# Mutating a minibinder against an ArsR-type protein

The target is an HTH arsR-type domain-containing protein from Candidatus Woesearchaeota, possibly just one domain of it.

Target sequence: MGYTIIAPFEQDAKALLLGLKEFSIGRVILLVPKGRMQDARKAARMVEGHAVTVEIKDMGSDLVDDMFRLFSTILSRKDPDLFLVNIAAGSLSSASAALSAAFAHGLRAFGKEGKELVMYPVLNLSYYEELSDTKMRILRVLSRHAWLPLQEIAKRLGLSISLLSYHLNGNTSYKGLEAYRLVQLRQDGRQLLVRLSSLGATLMAGAGKA

Starting binder, 73 residues: VSERTIRRLIELLKFNLIMAKIELPREEKEYKRMIESGEASEEEIKFIAKQIKDTKFRIKKVKEMIKELEAQL

Co-folded model of the target and the binder:
Amino acid sequence: MGYTIIAPFEQDAKALLLGLKEFSIGRVILLVPKGRMQDARKAARMVEGHAVTVEIKDMGSDLVDDMFRLFSTILSRKDPDLFLVNIAAGSLSSASAALSAAFAHGLRAFGKEGKELVMYPVLNLSYYEELSDTKMRILRVLSRHAWLPLQEIAKRLGLSISLLSYHLNGNTSYKGLEAYRLVQLRQDGRQLLVRLSSLGATLMAGAGKA
Amino acid sequence: VSERTIRRLIELLKFNLIMAKIELPREEKEYKRMIESGEASEEEIKFIAKQIKDTKFRIKKVKEMIKELEAQL
Repeated sequence: MGYTIIAPFEQDAKALLLGLKEFSIGRVILLVPKGRMQDARKAARMVEGHAVTVEIKDMGSDLVDDMFRLFSTILSRKDPDLFLVNIAAGSLSSASAALSAAFAHGLRAFGKEGKELVMYPVLNLSYYEELSDTKMRILRVLSRHAWLPLQEIAKRLGLSISLLSYHLNGNTSYKGLEAYRLVQLRQDGRQLLVRLSSLGATLMAGAGKA
Repeated sequence: VSERTIRRLIELLKFNLIMAKIELPREEKEYKRMIESGEASEEEIKFIAKQIKDTKFRIKKVKEMIKELEAQL
């Protein structure tokens, strides 16, 4: 039993060998864009020659959404400590997406600098601790709607308006969801309306919702 | 890759940068507390020192990736 590597793959099959000597690897999951499946099968055969199991998963047409969806599916109910992310075989775009997904899920990632393996560590205090359970509940409500009045959000969550406002706006010593750029607020007459920002929508699409 | 996708990637990496910049002062404060108290073991001090080094490295690399993506716009 060893680590599972998740690796976006574009063309560079040799980059997939990175980490196979440094870690005890039992499985590699290749994330493969459209049009690269034949190259991915060749790369899989080469990697399998190093006594590891290789799985191939198709990426769809939306790099960011598909990357986060695939990470959520792969990691569902599994220990993130058993996974590593190799970004060296991807493009700048797929590497950036995979690194972002790795950070969101608390996975260690690594890449290549020259000939050397370089680790991207997990933060000790992650944004999950910074985004309290209440903040996550607010984001989940907003993910199902466009704009919602503040009062409606409070009602759905069983929160006072004051407590909801505290989590949205924060203060000098507490960051609210607006300060993280995860929500947008808009005054509409006497109502304050709230929705996910583009960033918030992206993060919530990957947070266990396929 | 579309400009829309590049901009989304930049926003994701910028969010990660915000989180790392929140983490770093907390780690530095804990390190200083350990040194000043004299109660922390050598192993505990090494652990927090490595965390600080790793967080600084992550900030550096994420900034580099953002710059590379911005150059494609």

The site on the target is largely helical, including Val64, Phe68, Leu92 to Ala104, Leu199 and Leu203. Acidic Asp62, Asp65 and Glu113 also contribute, as do Val118 to Leu123 in a strand and loop. The binder meets this surface with two helices.

All structures and binding effects here are model predictions, and experiments might show something different. Mutations are always in the binder, and each mutant is made from and compared with the best design so far.

## Leu9 to Phe

Leu9, in helix 1, rests against the target's Val64, Ser93, Ser96 and Ala97. With Phe here, the mutant is expected to be a much weaker binder. The ring reaches the same residues, but the binder's Val1 and Thr5 lose their contacts. The spot probably fits leucine closely and has little room for a rigid ring, so Leu9 stays.

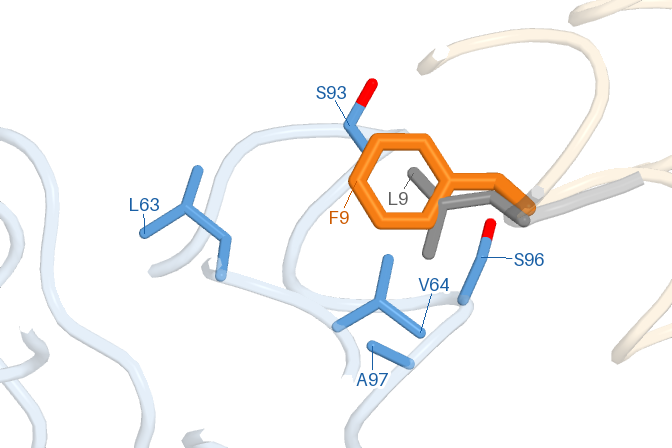
Leu9 to Phe beside the target's Val64, Ser93, Ser96 and Ala97, with the old side chain gray, the new one orange and target residues blue. In every panel, a dashed line is a polar contact in that particular model; the text goes by what most predictions agree on, which may be fewer bonds.

## Asn16 to Ile and Glu68 to Ile

Asn16 in helix 1 touches the target's Phe103, and Glu68 in helix 2 touches its Leu92. The double mutant scores far below the starting design. Both isoleucines keep those partners, and Ile16 adds Ser100, so the contacts offer little explanation. Isoleucine branches close to the backbone and may sit awkwardly in either helix. Neither mutation is kept.

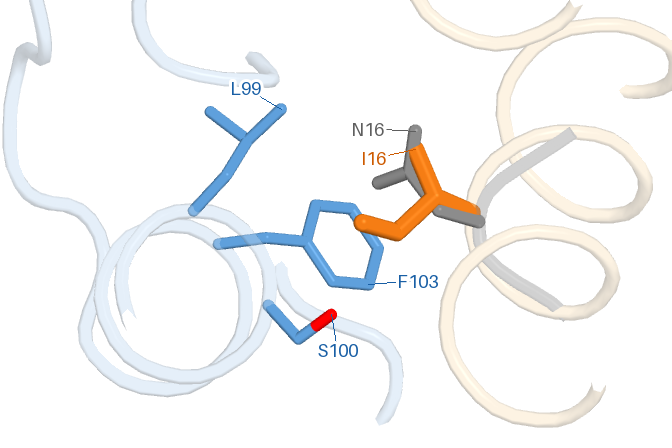
Asn16 to Ile, with the target's Leu99, Ser100 and Phe103.

## Arg8 to Tyr

Arg8, in helix 1, forms salt bridges with the target's Asp62 and Asp65, lies against Val64 and hydrogen-bonds to Thr202. Tyr is predicted to weaken binding. It keeps the Val64 and Thr202 interactions and bonds to the backbone of Ser198, but the salt bridges are gone. A neutral ring seems a poor substitute for positive charge beside these aspartates, and Arg8 remains.

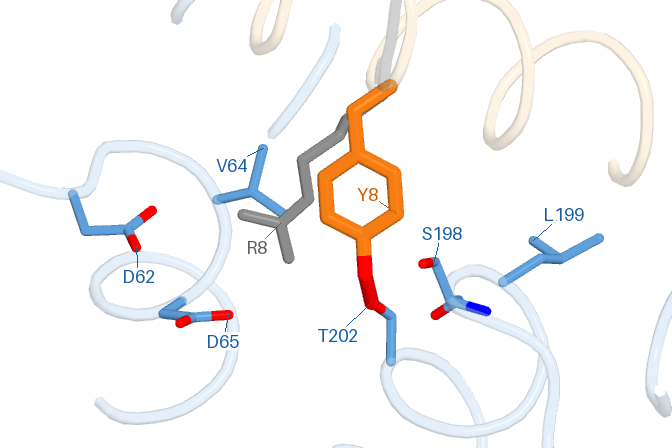
Arg8 to Tyr, with the target's Asp62, Asp65, Ser198 and Thr202.

## Thr5 to Pro and Met65 to Leu

Thr5 in helix 1 contacts the target's Leu63, while Met65 in helix 2 lies on its Ser96 and Leu99. This mutant is less likely to bind, by the model, and is dropped. Pro5 only grazes Val64, Leu65 sits loosely against Leu92, Ser96 and Leu99, and the binder's Val1 leaves Ser93. Proline lacks a backbone NH and may disturb the start of the helix, though either mutation could contribute.

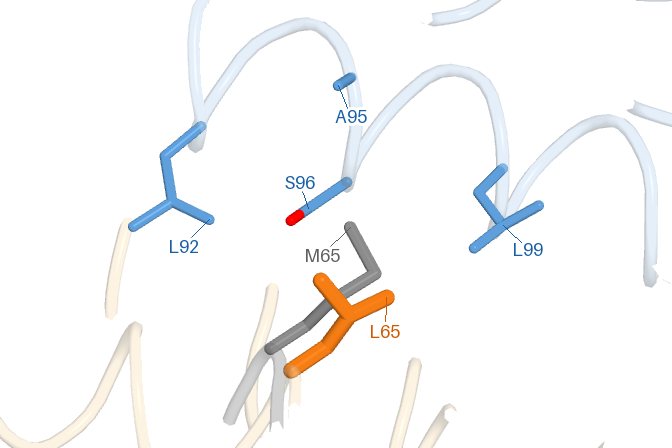
Met65 to Leu, with the target's Leu92, Ala95, Ser96 and Leu99.

## Gln72 to Thr

Gln72, at the end of helix 2, just brushes the target's Leu92. The mutation is predicted to be harmless but brings no gain. Thr72 has no lasting contact with the target, suggesting that this position adds little. The starting design is still the best design so far.

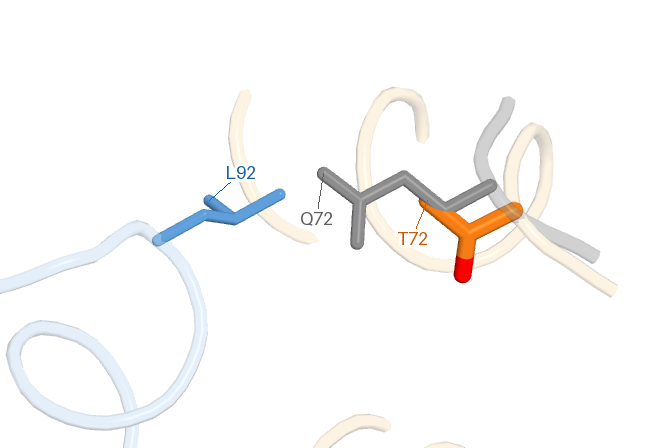
Gln72 to Thr, near the target's Leu92.

## Leu12 to Arg and Leu13 to Val

In helix 1, Leu12 nestles among the target's Phe68, Ser100, Leu199 and Leu203, while Leu13 lightly touches Ser96 and Ser100. Together the mutations are predicted to be very harmful, and they are discarded. The model cannot place this binder reliably. Putting a charge into the greasy patch around binder position 12 is the likelier cause, although Val13 is not tested alone.

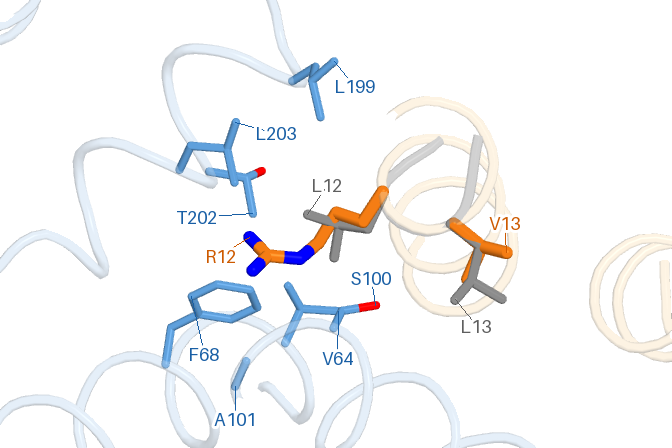
Leu12 to Arg and Leu13 to Val, laid onto the earlier design's pose, with the target's Phe68, Ser100, Leu199 and Leu203.

## Leu9 to Phe and Phe57 to Tyr

Leu9 sits between the target's Val64 and its Ser93 to Ala97 stretch, and Phe57 in helix 2 leans on its Val118. The pair scores far below the best design so far and is set aside. No trustworthy binding arrangement emerges. Phe9 alone already carries a large predicted penalty, so this says little about Tyr57.

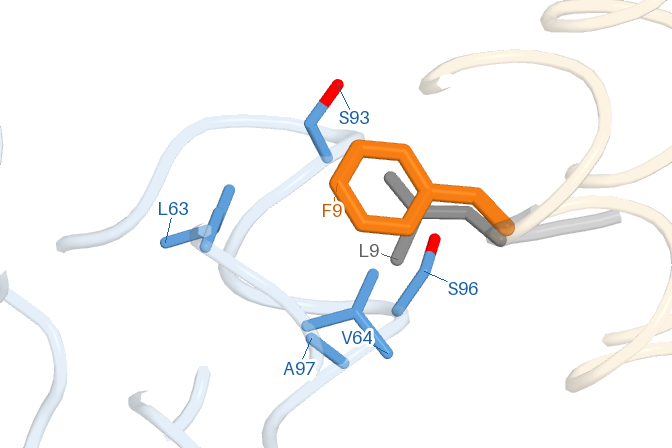
Leu9 to Phe, with the target's Leu63, Val64, Ser93, Ser96 and Ala97.

## Met19 to Ser and Ala20 to Trp

Met19 in helix 1 reaches the target's Tyr127, Glu130 and Tyr180, while neighboring Ala20 hardly meets Leu123. This mutant is expected to be a far weaker binder. Trp20 finds Phe103 and Leu123, but Ser19 loses hold of the target, and the binder's Phe15 slips off Leu182 and Leu203. Lost methionine packing, displacement by the bulky tryptophan, or both may be responsible. The original residues stay.

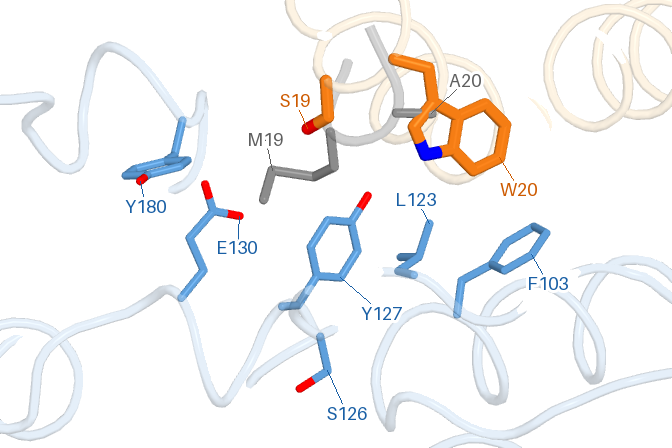
Met19 to Ser and Ala20 to Trp, with the target's Phe103, Leu123, Tyr127, Glu130 and Tyr180.

## Glu23 to Asn and Arg58 to Leu

Glu23 in helix 1 lies along the target's Leu123 to Leu125, hydrogen-bonding to the backbone of Asn124 and Leu125. Arg58 in helix 2 touches Phe103 and Leu123 and bonds to the backbone of Pro121. The mutant is more likely to bind, by the model, and becomes the best design so far.

Asn23 keeps the Asn124 backbone bond, Leu58 settles against Phe103, Tyr120 and Pro121, and the binder's Asn16 gains a hydrogen bond to Ser100. Removing two charges from a mostly nonpolar surface may lower the cost of shedding water, but the credit cannot be divided between the mutations.

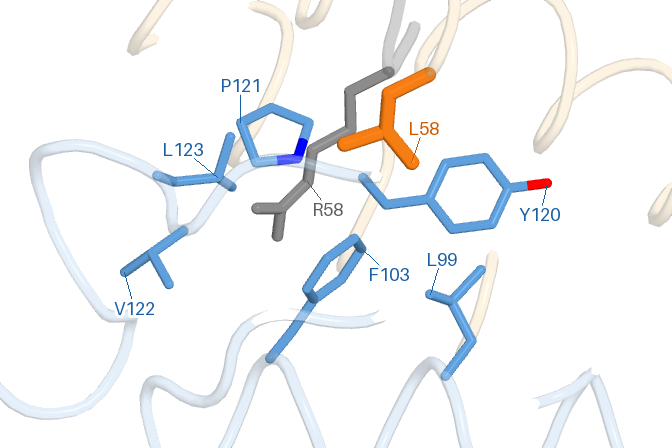
Arg58 to Leu, with the target's Phe103, Tyr120, Pro121 and Leu123.

## Asn16 to Trp

Asn16 now contacts the target's Ser100 and Phe103, with a hydrogen bond to the serine. Trp is predicted to strengthen binding and is carried forward. It preserves these interactions and extends to Ala104, Leu123 and Leu203, although the binder's Asn23 loses its backbone bond to Asn124. This hydrophobic space probably suits a nonpolar side chain better than a small amide. The earlier Ile16 had a different, branched shape and came with a second mutation.

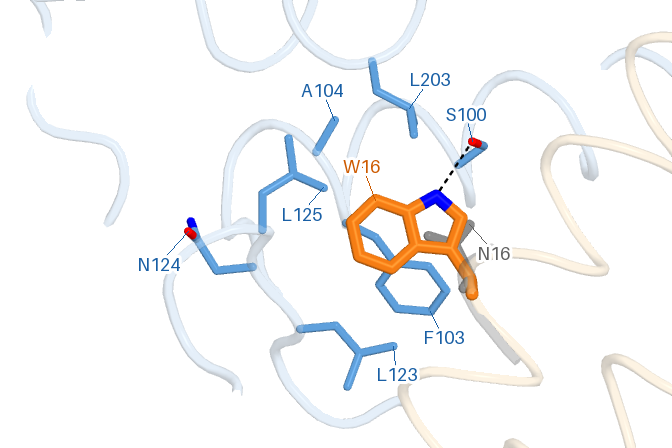
Asn16 to Trp, with the target's Ser100, Phe103, Ala104, Leu123 and Leu203.

## Val1 to Thr

Val1, in the loop preceding helix 1, touches the target's Ser93. The Thr mutant scores about level with the best design so far and is not adopted. Thr1 adds a hydrogen bond to Ser93, while the bond from the binder's Trp16 to Ser100 disappears. A bond at the chain's tip may be worth little because water can supply the same.

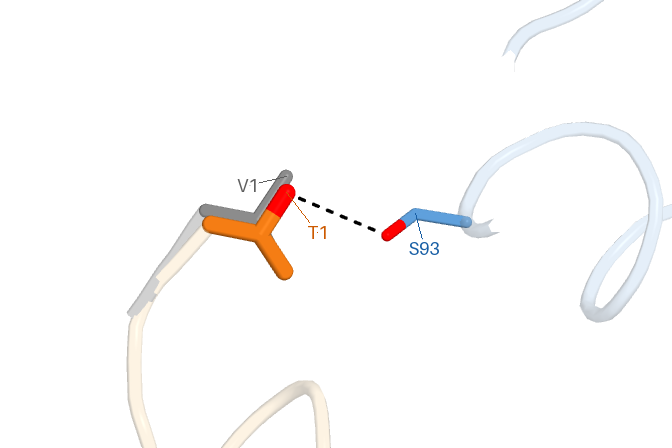
Val1 to Thr, beside the target's Ser93.

## Asp54 to Glu and Glu68 to Lys

Both residues are in helix 2, Asp54 against the target's Pro121 and Glu68 against its Leu92. Predicted binding is essentially unchanged, so neither mutation is retained. The longer Glu54 adds Met119 and a salt bridge to Arg108, and Lys68 still touches Leu92. These positions appear tolerant, and the extra salt bridge brings no evident net benefit.

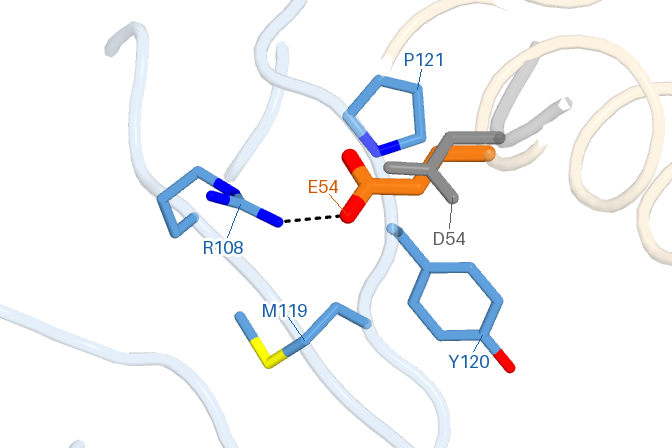
Asp54 to Glu, with the target's Arg108, Met119 and Pro121.

## Trp16 to Leu and Met65 to Leu

Trp16 spans the target's Ser100, Phe103, Ala104, Leu123 and Leu203, and Met65 covers its Leu92, Ala95, Ser96 and Leu99. The combination is predicted to be harmless, with no advantage, and the best design so far stands.

Leu16 contacts Leu99 and Phe103, Leu65 makes only light contact, and the binder's Phe15 and Met19 now reach Phe103. This repacking may compensate for the lost ring, so tryptophan does not look essential. The tolerance of Leu65 also points toward Pro5 as the problem in that earlier pair.

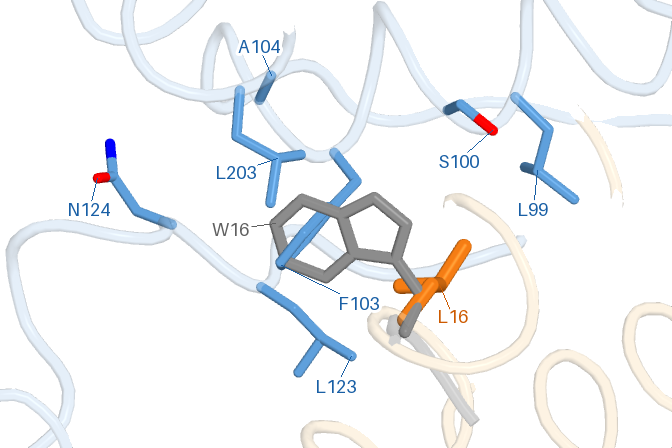
Trp16 to Leu, with the target's Leu99, Ser100, Phe103 and Leu123.

## Leu9 to Phe and Arg26 to Ile

Leu9 still rests on the target's Val64, Ser93, Ser96 and Ala97, whereas Arg26 in helix 1 has no persistent target contact in this design. The mutations are predicted to weaken binding greatly and are rejected. The binder's placement is too uncertain to describe contacts. Every Phe9 mutant shows a large drop, which implicates the ring and leaves the effect of Ile26 unknown.

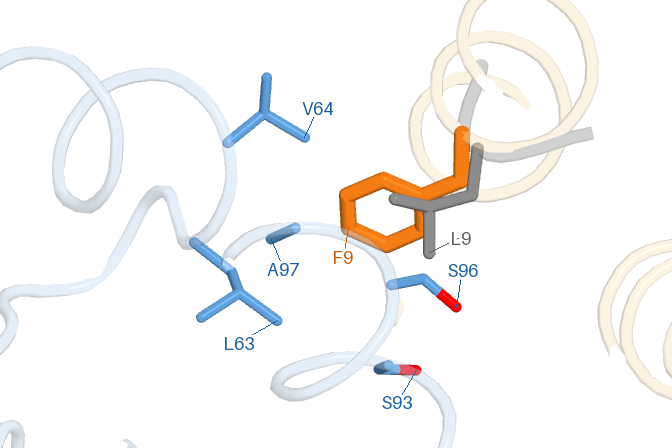
Leu9 to Phe, among the target's Val64, Ser93, Ser96 and Ala97.

## Phe15 to Ile and Leu58 to Tyr

Phe15 in helix 1 lies against the target's Leu182, Leu199 and Leu203, and Leu58 meets its Phe103, Tyr120, Pro121 and Leu123. This mutant is much less likely to bind, by the model, and is not kept.

Ile15 touches Arg181 and Leu199 but misses the other leucines, and the binder's Leu12 loses Thr202 and Leu203. Tyr58 keeps its predecessor's partners except Tyr120. Poorer coverage of the leucine patch is a plausible cause, though Tyr58 may share the blame.

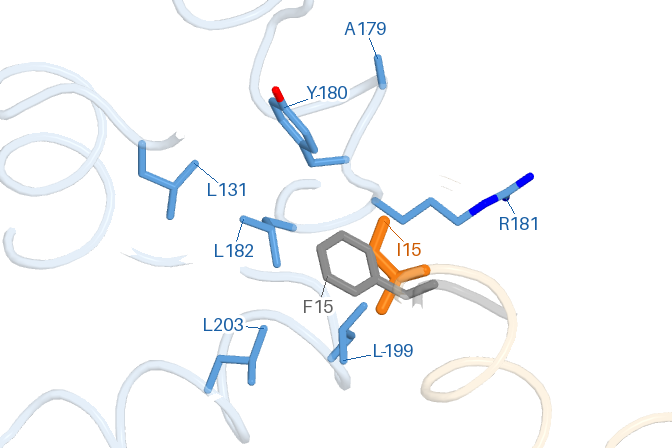
Phe15 to Ile, with the target's Arg181, Leu182, Leu199 and Leu203.

## The final design and what the target wants

The best design overall carries Asn16 to Trp, Glu23 to Asn and Arg58 to Leu. It scores far above the start, and its interface is predicted with confidence.

Final sequence: VSERTIRRLIELLKFWLIMAKINLPREEKEYKRMIESGEASEEEIKFIAKQIKDTKFLIKKVKEMIKELEAQL

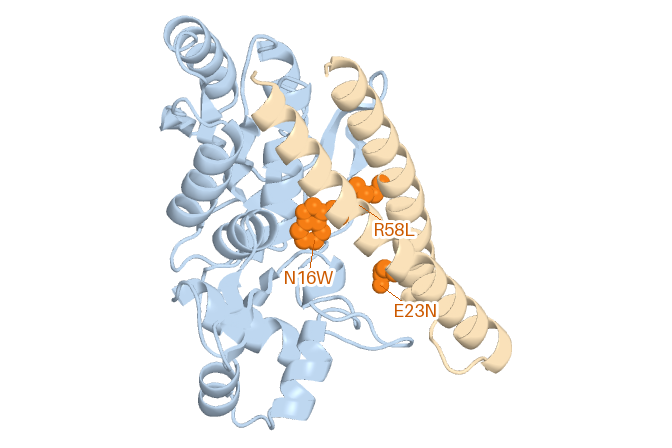
The whole final complex, with the target pale blue, the binder pale orange and the side chains that differ from the start as orange spheres.

The predictions favor a hydrophobic face on helix 1, anchored by a positive charge. Binder Arg8 pairs with the target's Asp62 and Asp65, and Leu9 fits beside Val64 and Ala97. Leu12 and Phe15 cover the patch around Leu199 and Leu203, and Met19 reaches Tyr180, though these three were only mutated in pairs with other positions. Position 16 favors a nonpolar residue against Phe103: Trp improves on Asn, and Leu does about as well when paired with Leu65.

On helix 2, the predictions favor Leu58 against Phe103, Tyr120 and Pro121, introduced together with Asn23 on helix 1. Binder positions 1, 54, 65, 68 and 72 accept some substitutions without a predicted gain.

The clearest things to avoid are Phe at position 9 and losing the charge at 8. Paired mutants also argue, less directly, against Pro at 5, Arg at 12, Ile at 15, Ile at both 16 and 68, and Ser19 with Trp20.